A nanobody against an Enterococcus faecalis DUF5067 protein

Our target was a DUF5067 domain-containing protein from Enterococcus faecalis, or possibly one domain of it: MTVPDGVLKITEFQKGTSFDGKPIFYVLFDLTNNTKEAQDVQMLYSSFVSVSQNTGDTTEDLTYGIVNDSPIKDRIDMLNKKVNPGATVQAAYPYEFADETKPVTFTFRDSMFSMGDPIAVEEITIK

Our starting binder was this nanobody, numbered sequentially along the chain: QVQLQESGGGLVQAGDSLRLSCAASGRTSSIYNMGWFRQAPGKEREFVAGIRWSSGSTHYADFVKGRFTISRDNVKNTVYLQMNSLKPEDTAVYYCAAGTIYKDGGTTEIANYWGQGTQVTVSS

In silico complex, binder last:
Amino acid sequence: MTVPDGVLKITEFQKGTSFDGKPIFYVLFDLTNNTKEAQDVQMLYSSFVSVSQNTGDTTEDLTYGIVNDSPIKDRIDMLNKKVNPGATVQAAYPYEFADETKPVTFTFRDSMFSMGDPIAVEEITIK
Amino acid sequence: QVQLQESGGGLVQAGDSLRLSCAASGRTSSIYNMGWFRQAPGKEREFVAGIRWSSGSTHYADFVKGRFTISRDNVKNTVYLQMNSLKPEDTAVYYCAAGTIYKDGGTTEIANYWGQGTQVTVSS
């Protein structure tokens, strides 16, 4: 029996700087895999969440922000691993801002139901 | 957090109707979707029907559209699947599922919950 079955818990946001000095933020999260198969952490996270910013006439999808040294490197490294059945891991996803002065839009989606609409859309100001 | 209990399965003849129920309990205010999946022997579990809790909008897999109707009772936190014109190929275990989103103290939790399943068997 194989169905998408996970728990995503976003716990914290932090600010940082990319390897080349650009502003970034981190999404810290816990990810639980209740399926019978090991799941790619980054892929499972991305099935629940996409992140964008409205910068004017366009909406910019935010992508991975490259970092060299970070106090939360272990969480970032978790993105490259799989979460085993029944386990919870702590991870973080770094994003490069499109505009550091504006809110960030989180779009939450369900990996289970085929309904098309997001379950929630939230604007968050990263402090 | 959320528990789901299905009922209403059974053995029926082709052409018959059957109504499945799924009652949710626990932290039901976090439910944003409920719906039904099914799994026939040797096949993967597949989506049947879903209902968005906030709006009541419904969505159906192509293979059941027109024969099955999903509905809800918001007070009882219960969804129903009315299955009409049943065919032998509808034979499966039917699972209730709920998607939840919960916010607390600046955290956001997204989780899925499953019932234990109820057998539907349609004889020719």
């Amino acid at each position: 029996m194989t169905v998408p079955d996970g728990v995503l818990k976003i716990t914290e946001f932090q600010k940082g700087t990319s390897f080349d000095g650009k502003p970034i933020f981190y999404v810290l999260f816990d990810l639980t895999n209740n399926t019978k198969e090991a799941q790619d952490v980054q892929m499972l996270y991305s099935s629940f969440v996409s992140v964008s910013q409205n910068t004017g006439d366009t909406t910019e999808d935010l992508t991975y922000g490259i970092v060299n040294d970070s106090p939360i490197k272990d969480r970032i490294d978790m993105l490259n691993k799989k979460v085993n059945p029944g386990a919870t891991v702590q991870a973080a996803y770094p994003y490069e801002f499109a505009d550091e002065t504006k809110p960030v839009t989180f779009t939450f989606r369900d990996s289970m139901f085929s309904m098309g609409d997001p379950i929630a859309v939230e604007e968050i100001t990263i402090k | 957090q959320v528990q789901l209990q299905e009922s209403g399965g059974g053995l029926v003849q082709a052409g018959d109707s059957l109504r499945l129920s799924c009652a949710a309990s626990g932290r039901t205010s976090s439910i944003y979707n409920m719906g039904w999946f099914r799994q026939a022997p040797g096949k993967e579990r597949e989506f049947v029907a879903g209902i968005r809790w906030s709006s009541g909008s419904t969505h159906y897999a192509d293979f059941v559209k027109g024969r099955f109707t999903i509905s809800r009772d918001n007070v009882k936190n219960t969804v129903y699947l009315q299955m009409n014109s049943l065919k032998p190929e509808d034979t499966a275990v039917y699972y209730c599922a709920a998607g939840t989103i919960y916010k607390d103290g600046g955290t956001t939790e997204i989780a899925n919950y499953w019932g234990q399943g109820t057998q539907v068997t349609v004889s020719s």

The structures and effects I describe come from a structural model, so they are plausible but unverified predictions.

We began with I51E+T108A, which was predicted to render the binder less potent than the reference, our best design so far, here the starting sequence. Position 51, in CDR2, only grazed the target's Met115 with either side chain. In CDR3, Ala108 kept threonine's backbone hydrogen bond to the target's Ile10 and its contact with Phe108. The binder's Thr107 gained contact with Ile10, while its Ile110 lost Ile119. We could not assign the decline to either mutation, and kept neither.

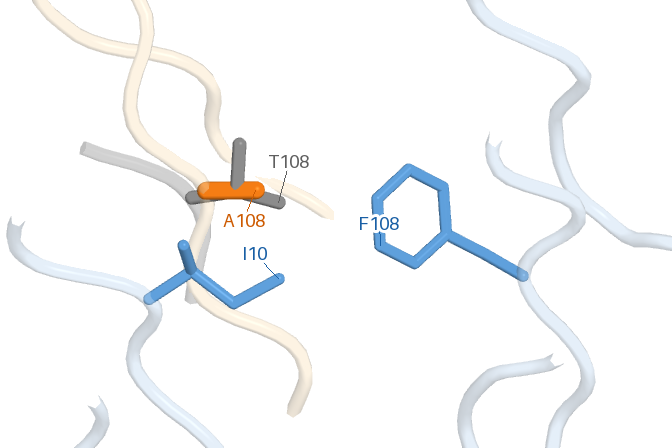
T108A beside the target's Ile10 and Phe108, with the old side chain gray, the new one orange and target residues blue. Only one of the repeated predictions is pictured each time, with dashes for its possible hydrogen bonds; the text goes by what most predictions agree on, which may be fewer bonds.

With I101E, the modelled interaction suffered badly. Ile101, in CDR3, had rested against the target's Ile119, and with glutamate there the model found no reliable way to place the binder. Pressing a carboxylate against a hydrocarbon side chain costs it water and offers little in return, which was the likely problem.

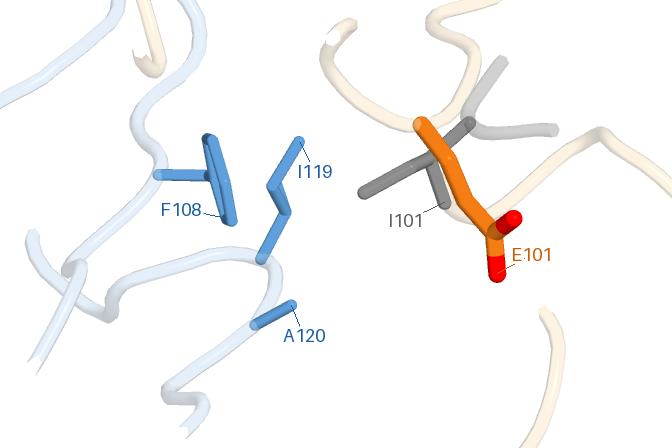
I101E laid onto the reference pose, with the target's Phe108, Ile119 and Ala120.

E109G was predicted to perform far worse than the reference. Glu109 had leaned on the target's Val7, and the glycine variant had no dependable pose. Notice that this CDR3 position lay between binder residues 108 and 110, whose backbones hydrogen-bonded to a target strand. Glycine probably both removed a contact and loosened that paired stretch.

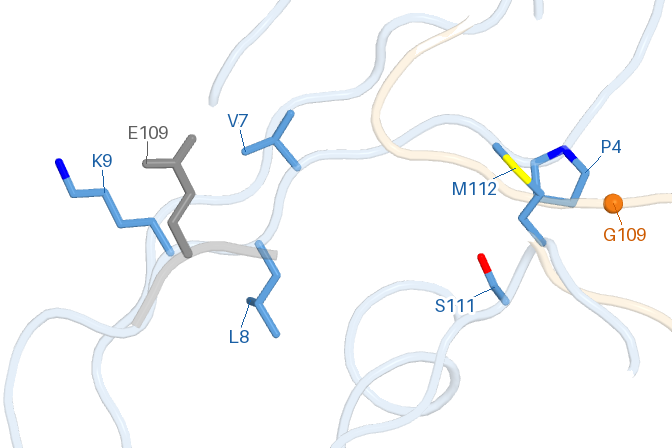
E109G laid onto the reference pose, with target residues including Val7, Leu8 and Lys9.

A98E sent predicted binding sharply down. Ala98, at the base of CDR3, had only brushed the target's Phe113, and the glutamate variant could not be docked with confidence. A light contact need not mean spare room, and I suspect this spot could not accommodate a longer, charged side chain.

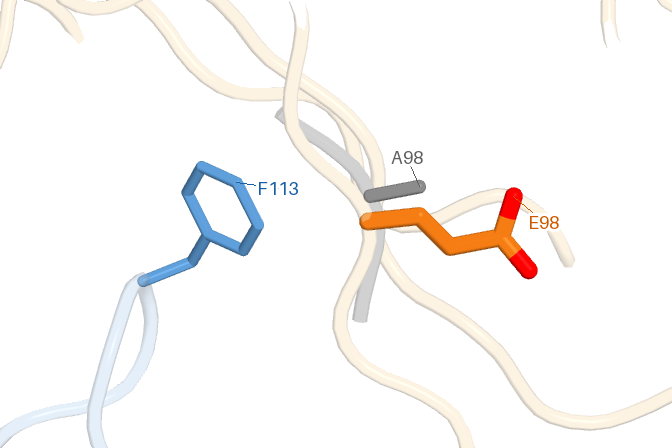
A98E next to the target's Phe113.

Next door, A97H was expected to make the binder much less potent. Ala97 had touched the target's Met112 and Phe113, two greasy residues on a loop, and histidine left the model without a convincing complex. A rigid, polar ring was presumably a poor match for those neighbours.

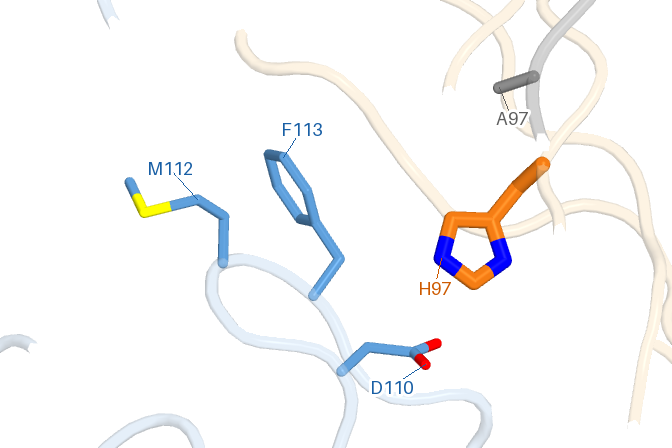
A97H with the target's Asp110, Met112 and Phe113.

With Y32P+A111S, the computed interaction was essentially unaffected. In CDR1, Tyr32 had hydrogen-bonded to the target's Asp110 and lain against both it and Ile119, whereas proline reached only Ile119. In CDR3, Ser111 touched the target's Val7 just as alanine had. Elsewhere, the binder's Arg52 gained packing against Asp117 and its Ile110 lost Ile119. A tie can hide opposing effects, but it left the reference unchanged.

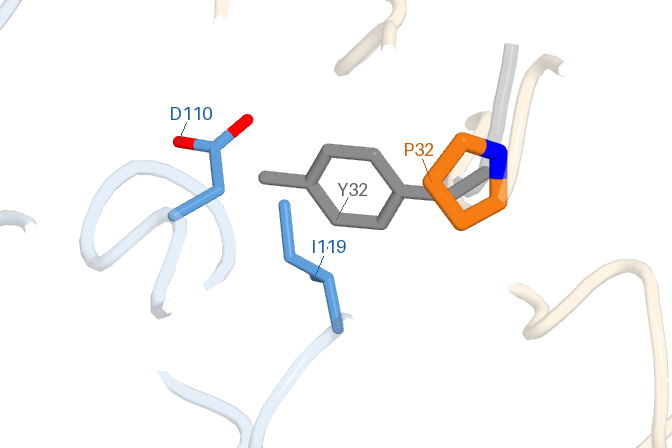
Y32P with the target's Asp110 and Ile119.

E109K performed far worse than the reference in the prediction. The CDR3 glutamate that had touched the target's Val7 became a lysine, and no trustworthy pose emerged. Lysine is long and does not loosen a backbone as glycine does, so charge may have mattered too. With the target's Lys9 nearby, an acid plausibly suited this position better than either replacement.

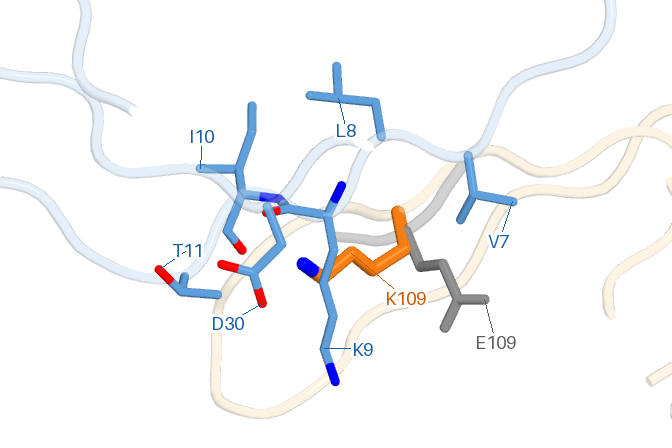
E109K laid onto the reference pose, with target residues including Val7, Lys9 and Asp30.

For N33L+A97F, predicted binding fell steeply. Asn33 in CDR1 and Ala97 in CDR3 had both touched the target's Phe113, with Ala97 also meeting Met112, and the variant lacked a credible pose. Phenylalanine may have shared histidine's difficulty in fitting a ring at 97, though the mutation at 33 could equally have been responsible.

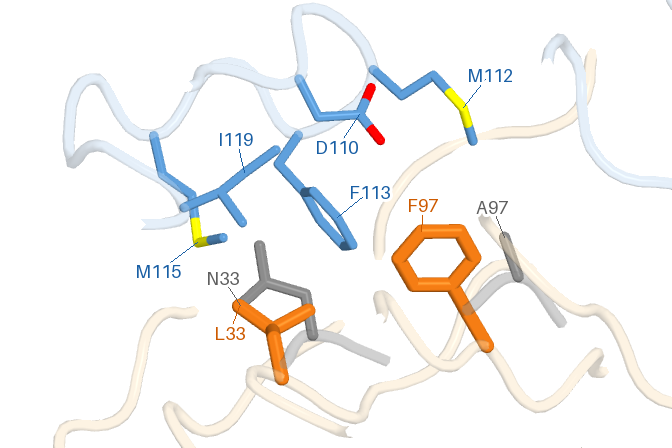
N33L+A97F with target residues including Met112, Phe113 and Met115.

A111S on its own was predicted to render the binder more potent, and it became the reference. This CDR3 residue still touched the target's Val7, but new hydrogen bonds appeared elsewhere, from the binder's framework Glu44 to the backbone of Thr2 and from its Asn112 to the backbone of Gly6. The small polar side chain may have helped seat the binder along the target's N-terminal stretch. Looking back, this suggested that Y32P had cancelled a benefit from the serine.

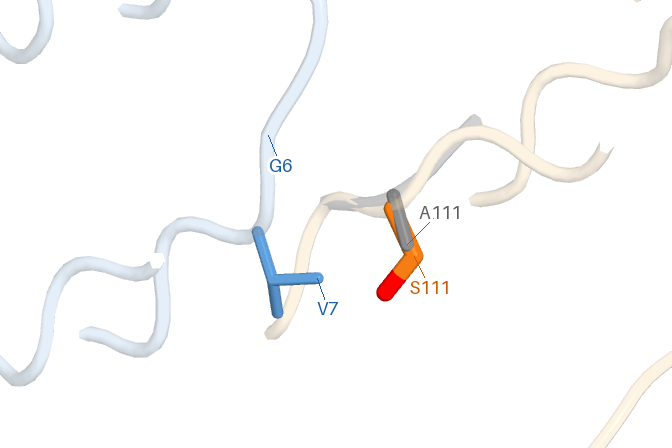
A111S beside the target's Gly6 and Val7.

The modelled interaction suffered heavily with Y32F+I110R. In the reference, CDR1's Tyr32 lay against the target's Asp110 and Ile119. CDR3's Ile110 paired its backbone with the target's Leu8 and nestled among Phe48, Phe108 and Ile119. The variant could not be placed reliably. Burying arginine in that hydrophobic pocket seemed a likelier cause than dropping a hydroxyl, although this pair could not separate the two.

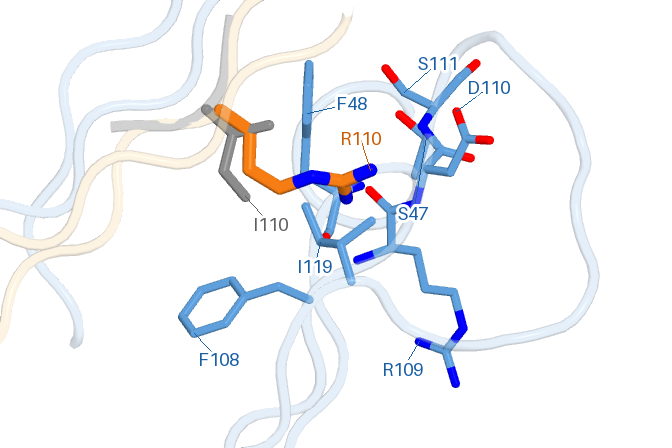
I110R laid onto the reference pose, with target residues including Phe48, Phe108 and Ile119.

A97L+N112Y, both in CDR3, was predicted to outperform the reference, and we carried both mutations forward alongside Ser111. Ala97 had by then been touching only the target's Phe113, while leucine reached Met112 as well. Asn112 had hydrogen-bonded to the target's Asp5 and Gly6 backbone and touched Met112. Tyrosine gave up those bonds, formed one to Asp110, and spread across Asp5, Phe48, Asp110, Met112 and Phe113.

The binder's Phe37 lost its contact with Phe113, and its Glu44 lost the bond to Thr2. Fuller coverage of the hydrophobic surface apparently outweighed these losses, though I cannot divide the credit between the mutations. We did learn that position 97 could hold something larger than alanine, perhaps because leucine adjusts its shape more easily than a ring.

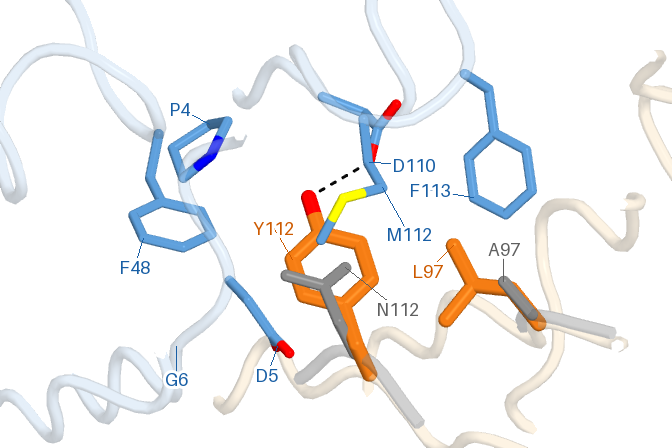
A97L+N112Y with target residues including Asp5, Phe48, Asp110, Met112 and Phe113.

G35K+T107K brought predicted binding far below the reference. Gly35 in CDR1 had just skimmed the target's Phe113, and Thr107 in CDR3 had lightly touched Lys9, Ile10 and Thr11. With the lysines, no pose was convincing. One may have crowded Phe113, or the other may have been repelled by Lys9.

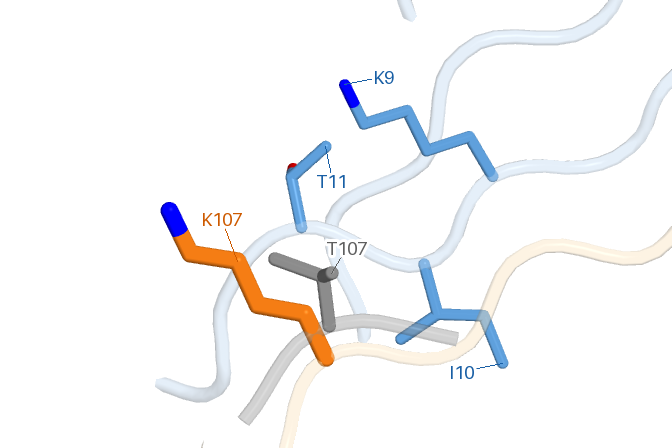
T107K beside the target's Lys9, Ile10 and Thr11.

G50S+Y112F was expected to leave the binder less potent. In CDR2, serine pressed on the target's Phe113, which glycine had hardly reached. In CDR3, Phe112 kept most of tyrosine's packing and added the target's Gly6, but lost Phe113 and the hydrogen bond to Asp110.

Other contacts shifted too. The binder's Phe47 moved from Phe113 to Met115, its Asn33 gained a hydrogen bond to the Phe113 backbone, and its Arg52 and His59 lost theirs to the backbones of Asp117 and Ser114. The missing hydroxyl, a nudge from the serine, or both could have explained the decline.

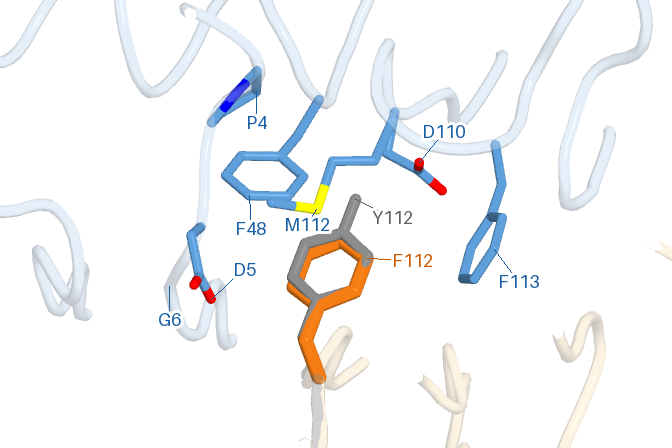
Y112F with target residues including Asp5, Gly6, Phe48, Asp110 and Phe113.

With K103T+I110G, the predicted interaction suffered severely. Both mutations were in CDR3, where Lys103 had formed a salt bridge with the target's Glu122 and Ile110 had filled the pocket of Phe48, Phe108 and Ile119. The model could not settle on a complex. Threonine cannot make that salt bridge and glycine cannot fill a pocket, so either loss might have been enough.

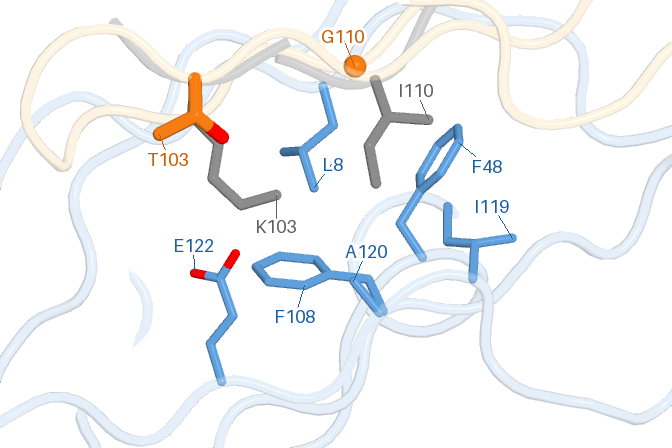
K103T+I110G laid onto the reference pose, with target residues including Phe48, Phe108, Ile119 and Glu122.

T108L performed on par with the reference in the model, so threonine stayed. Leucine made the same backbone hydrogen bond to the target's Ile10 and the same contact with Phe108, as alanine had earlier. This CDR3 position seemed to work mainly through its backbone, with little to gain from extra hydrocarbon.

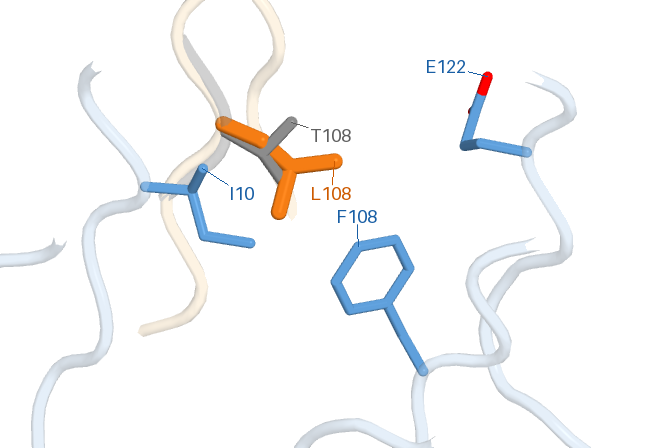
T108L with the target's Ile10, Phe108 and Glu122.

For Y32R+Y112W, computed binding was down by a wide margin. Tyr32 in CDR1 and Tyr112 in CDR3 had each hydrogen-bonded to the target's Asp110 while covering hydrophobic residues nearby. The variant gave no reliable pose. You might expect arginine to welcome an aspartate, but any such attraction did not rescue this pair, and tryptophan may have been too broad for tyrosine's place.

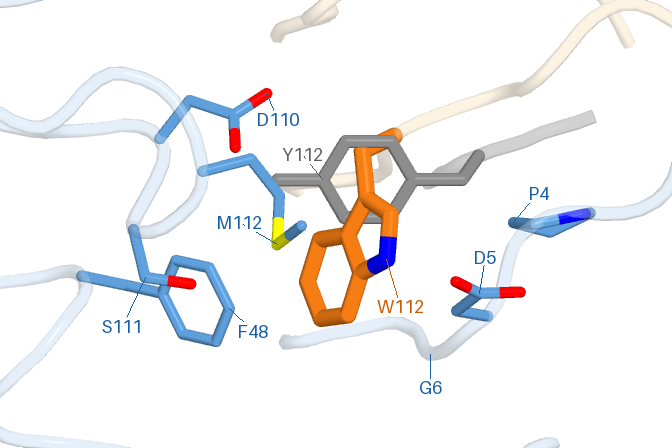
Y112W with target residues including Asp5, Phe48, Asp110 and Met112.

N33W+H59N was predicted to render the binder far less potent. Asn33 in CDR1 had touched the target's Phe113, while His59 in CDR2 had lain against Ser114 and Met115 and hydrogen-bonded to the Ser114 backbone. We obtained no dependable complex. Tryptophan may have crowded this target loop, or the shorter asparagine may have fallen short of it.

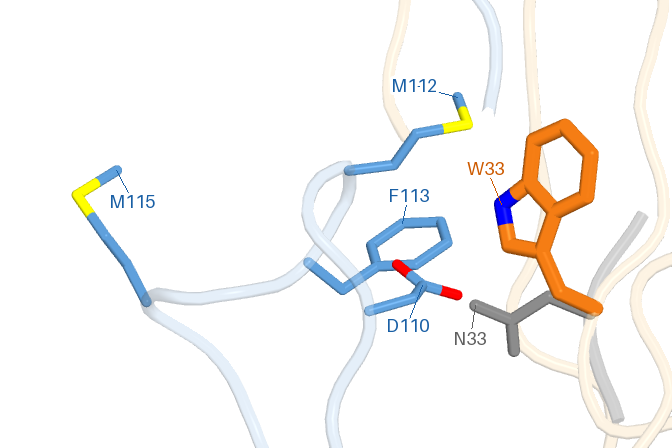
N33W with the target's Asp110, Met112, Phe113 and Met115.

With I110F, the modelled interaction suffered greatly, although here we had a pose to inspect. The new CDR3 phenylalanine kept the backbone bond to the target's Leu8 and the contacts with Phe48 and Ile119, but traded packing on Phe108 for packing on Leu8. That modest change did not fully explain so large a drop. My inference was that the pocket needed isoleucine's branched shape as well as its hydrophobicity.

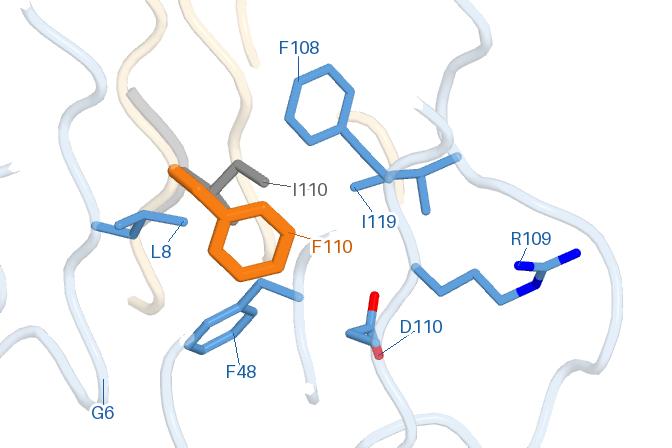
I110F with target residues including Leu8, Phe48, Phe108 and Ile119.

The best design overall therefore carried A97L+A111S+N112Y. It was predicted to bind far better than the starting nanobody, through a confidently modelled interface.

Its sequence was: QVQLQESGGGLVQAGDSLRLSCAASGRTSSIYNMGWFRQAPGKEREFVAGIRWSSGSTHYADFVKGRFTISRDNVKNTVYLQMNSLKPEDTAVYYCLAGTIYKDGGTTEISYYWGQGTQVTVSS

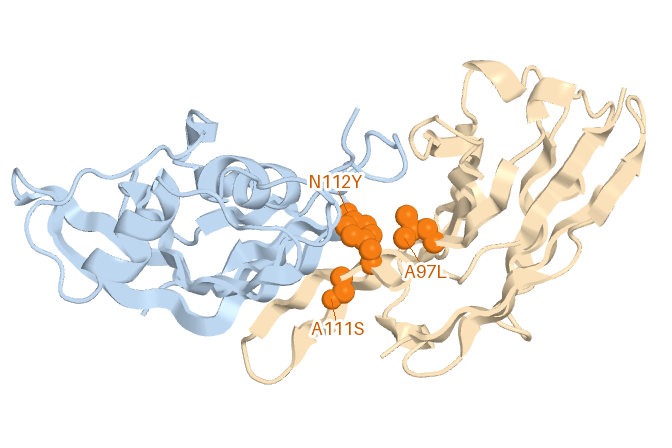
The whole final complex, with the target pale blue, the binder pale orange and the side chains that differ from the start as orange spheres.

So what did this target want? The predictions favored a CDR3 that paired its backbone with the target's Leu8 and Ile10 through binder positions 110 and 108. The side chain at 108 could be threonine or leucine, but 109 preferred glutamate, beside the target's Val7 and Lys9. Position 110 preferred isoleucine in the pocket of Phe48, Phe108 and Ile119, with the binder's hydrophobic Ile101 alongside and a small polar serine at 111.

Around the target's Met112 and Phe113, the predictions favored aliphatic leucine at 97 together with tyrosine at 112, which offered a ring for packing and a hydrogen bond to Asp110. The best design also retained Tyr32 against Asp110, Arg52 and His59 bonded to the target's loop backbone, and Lys103 paired with Glu122, though none of these was tested alone.

The predictions argued against acids at binder positions 98 and 101, glycine or lysine at 109, and rings at 97 or 110. With less certainty, because the mutations came in pairs, they also disfavored arginine or glycine at 110, replacing either Tyr32 or Tyr112, and adding bulk at 33, 35 or 50, close to the target's Phe113.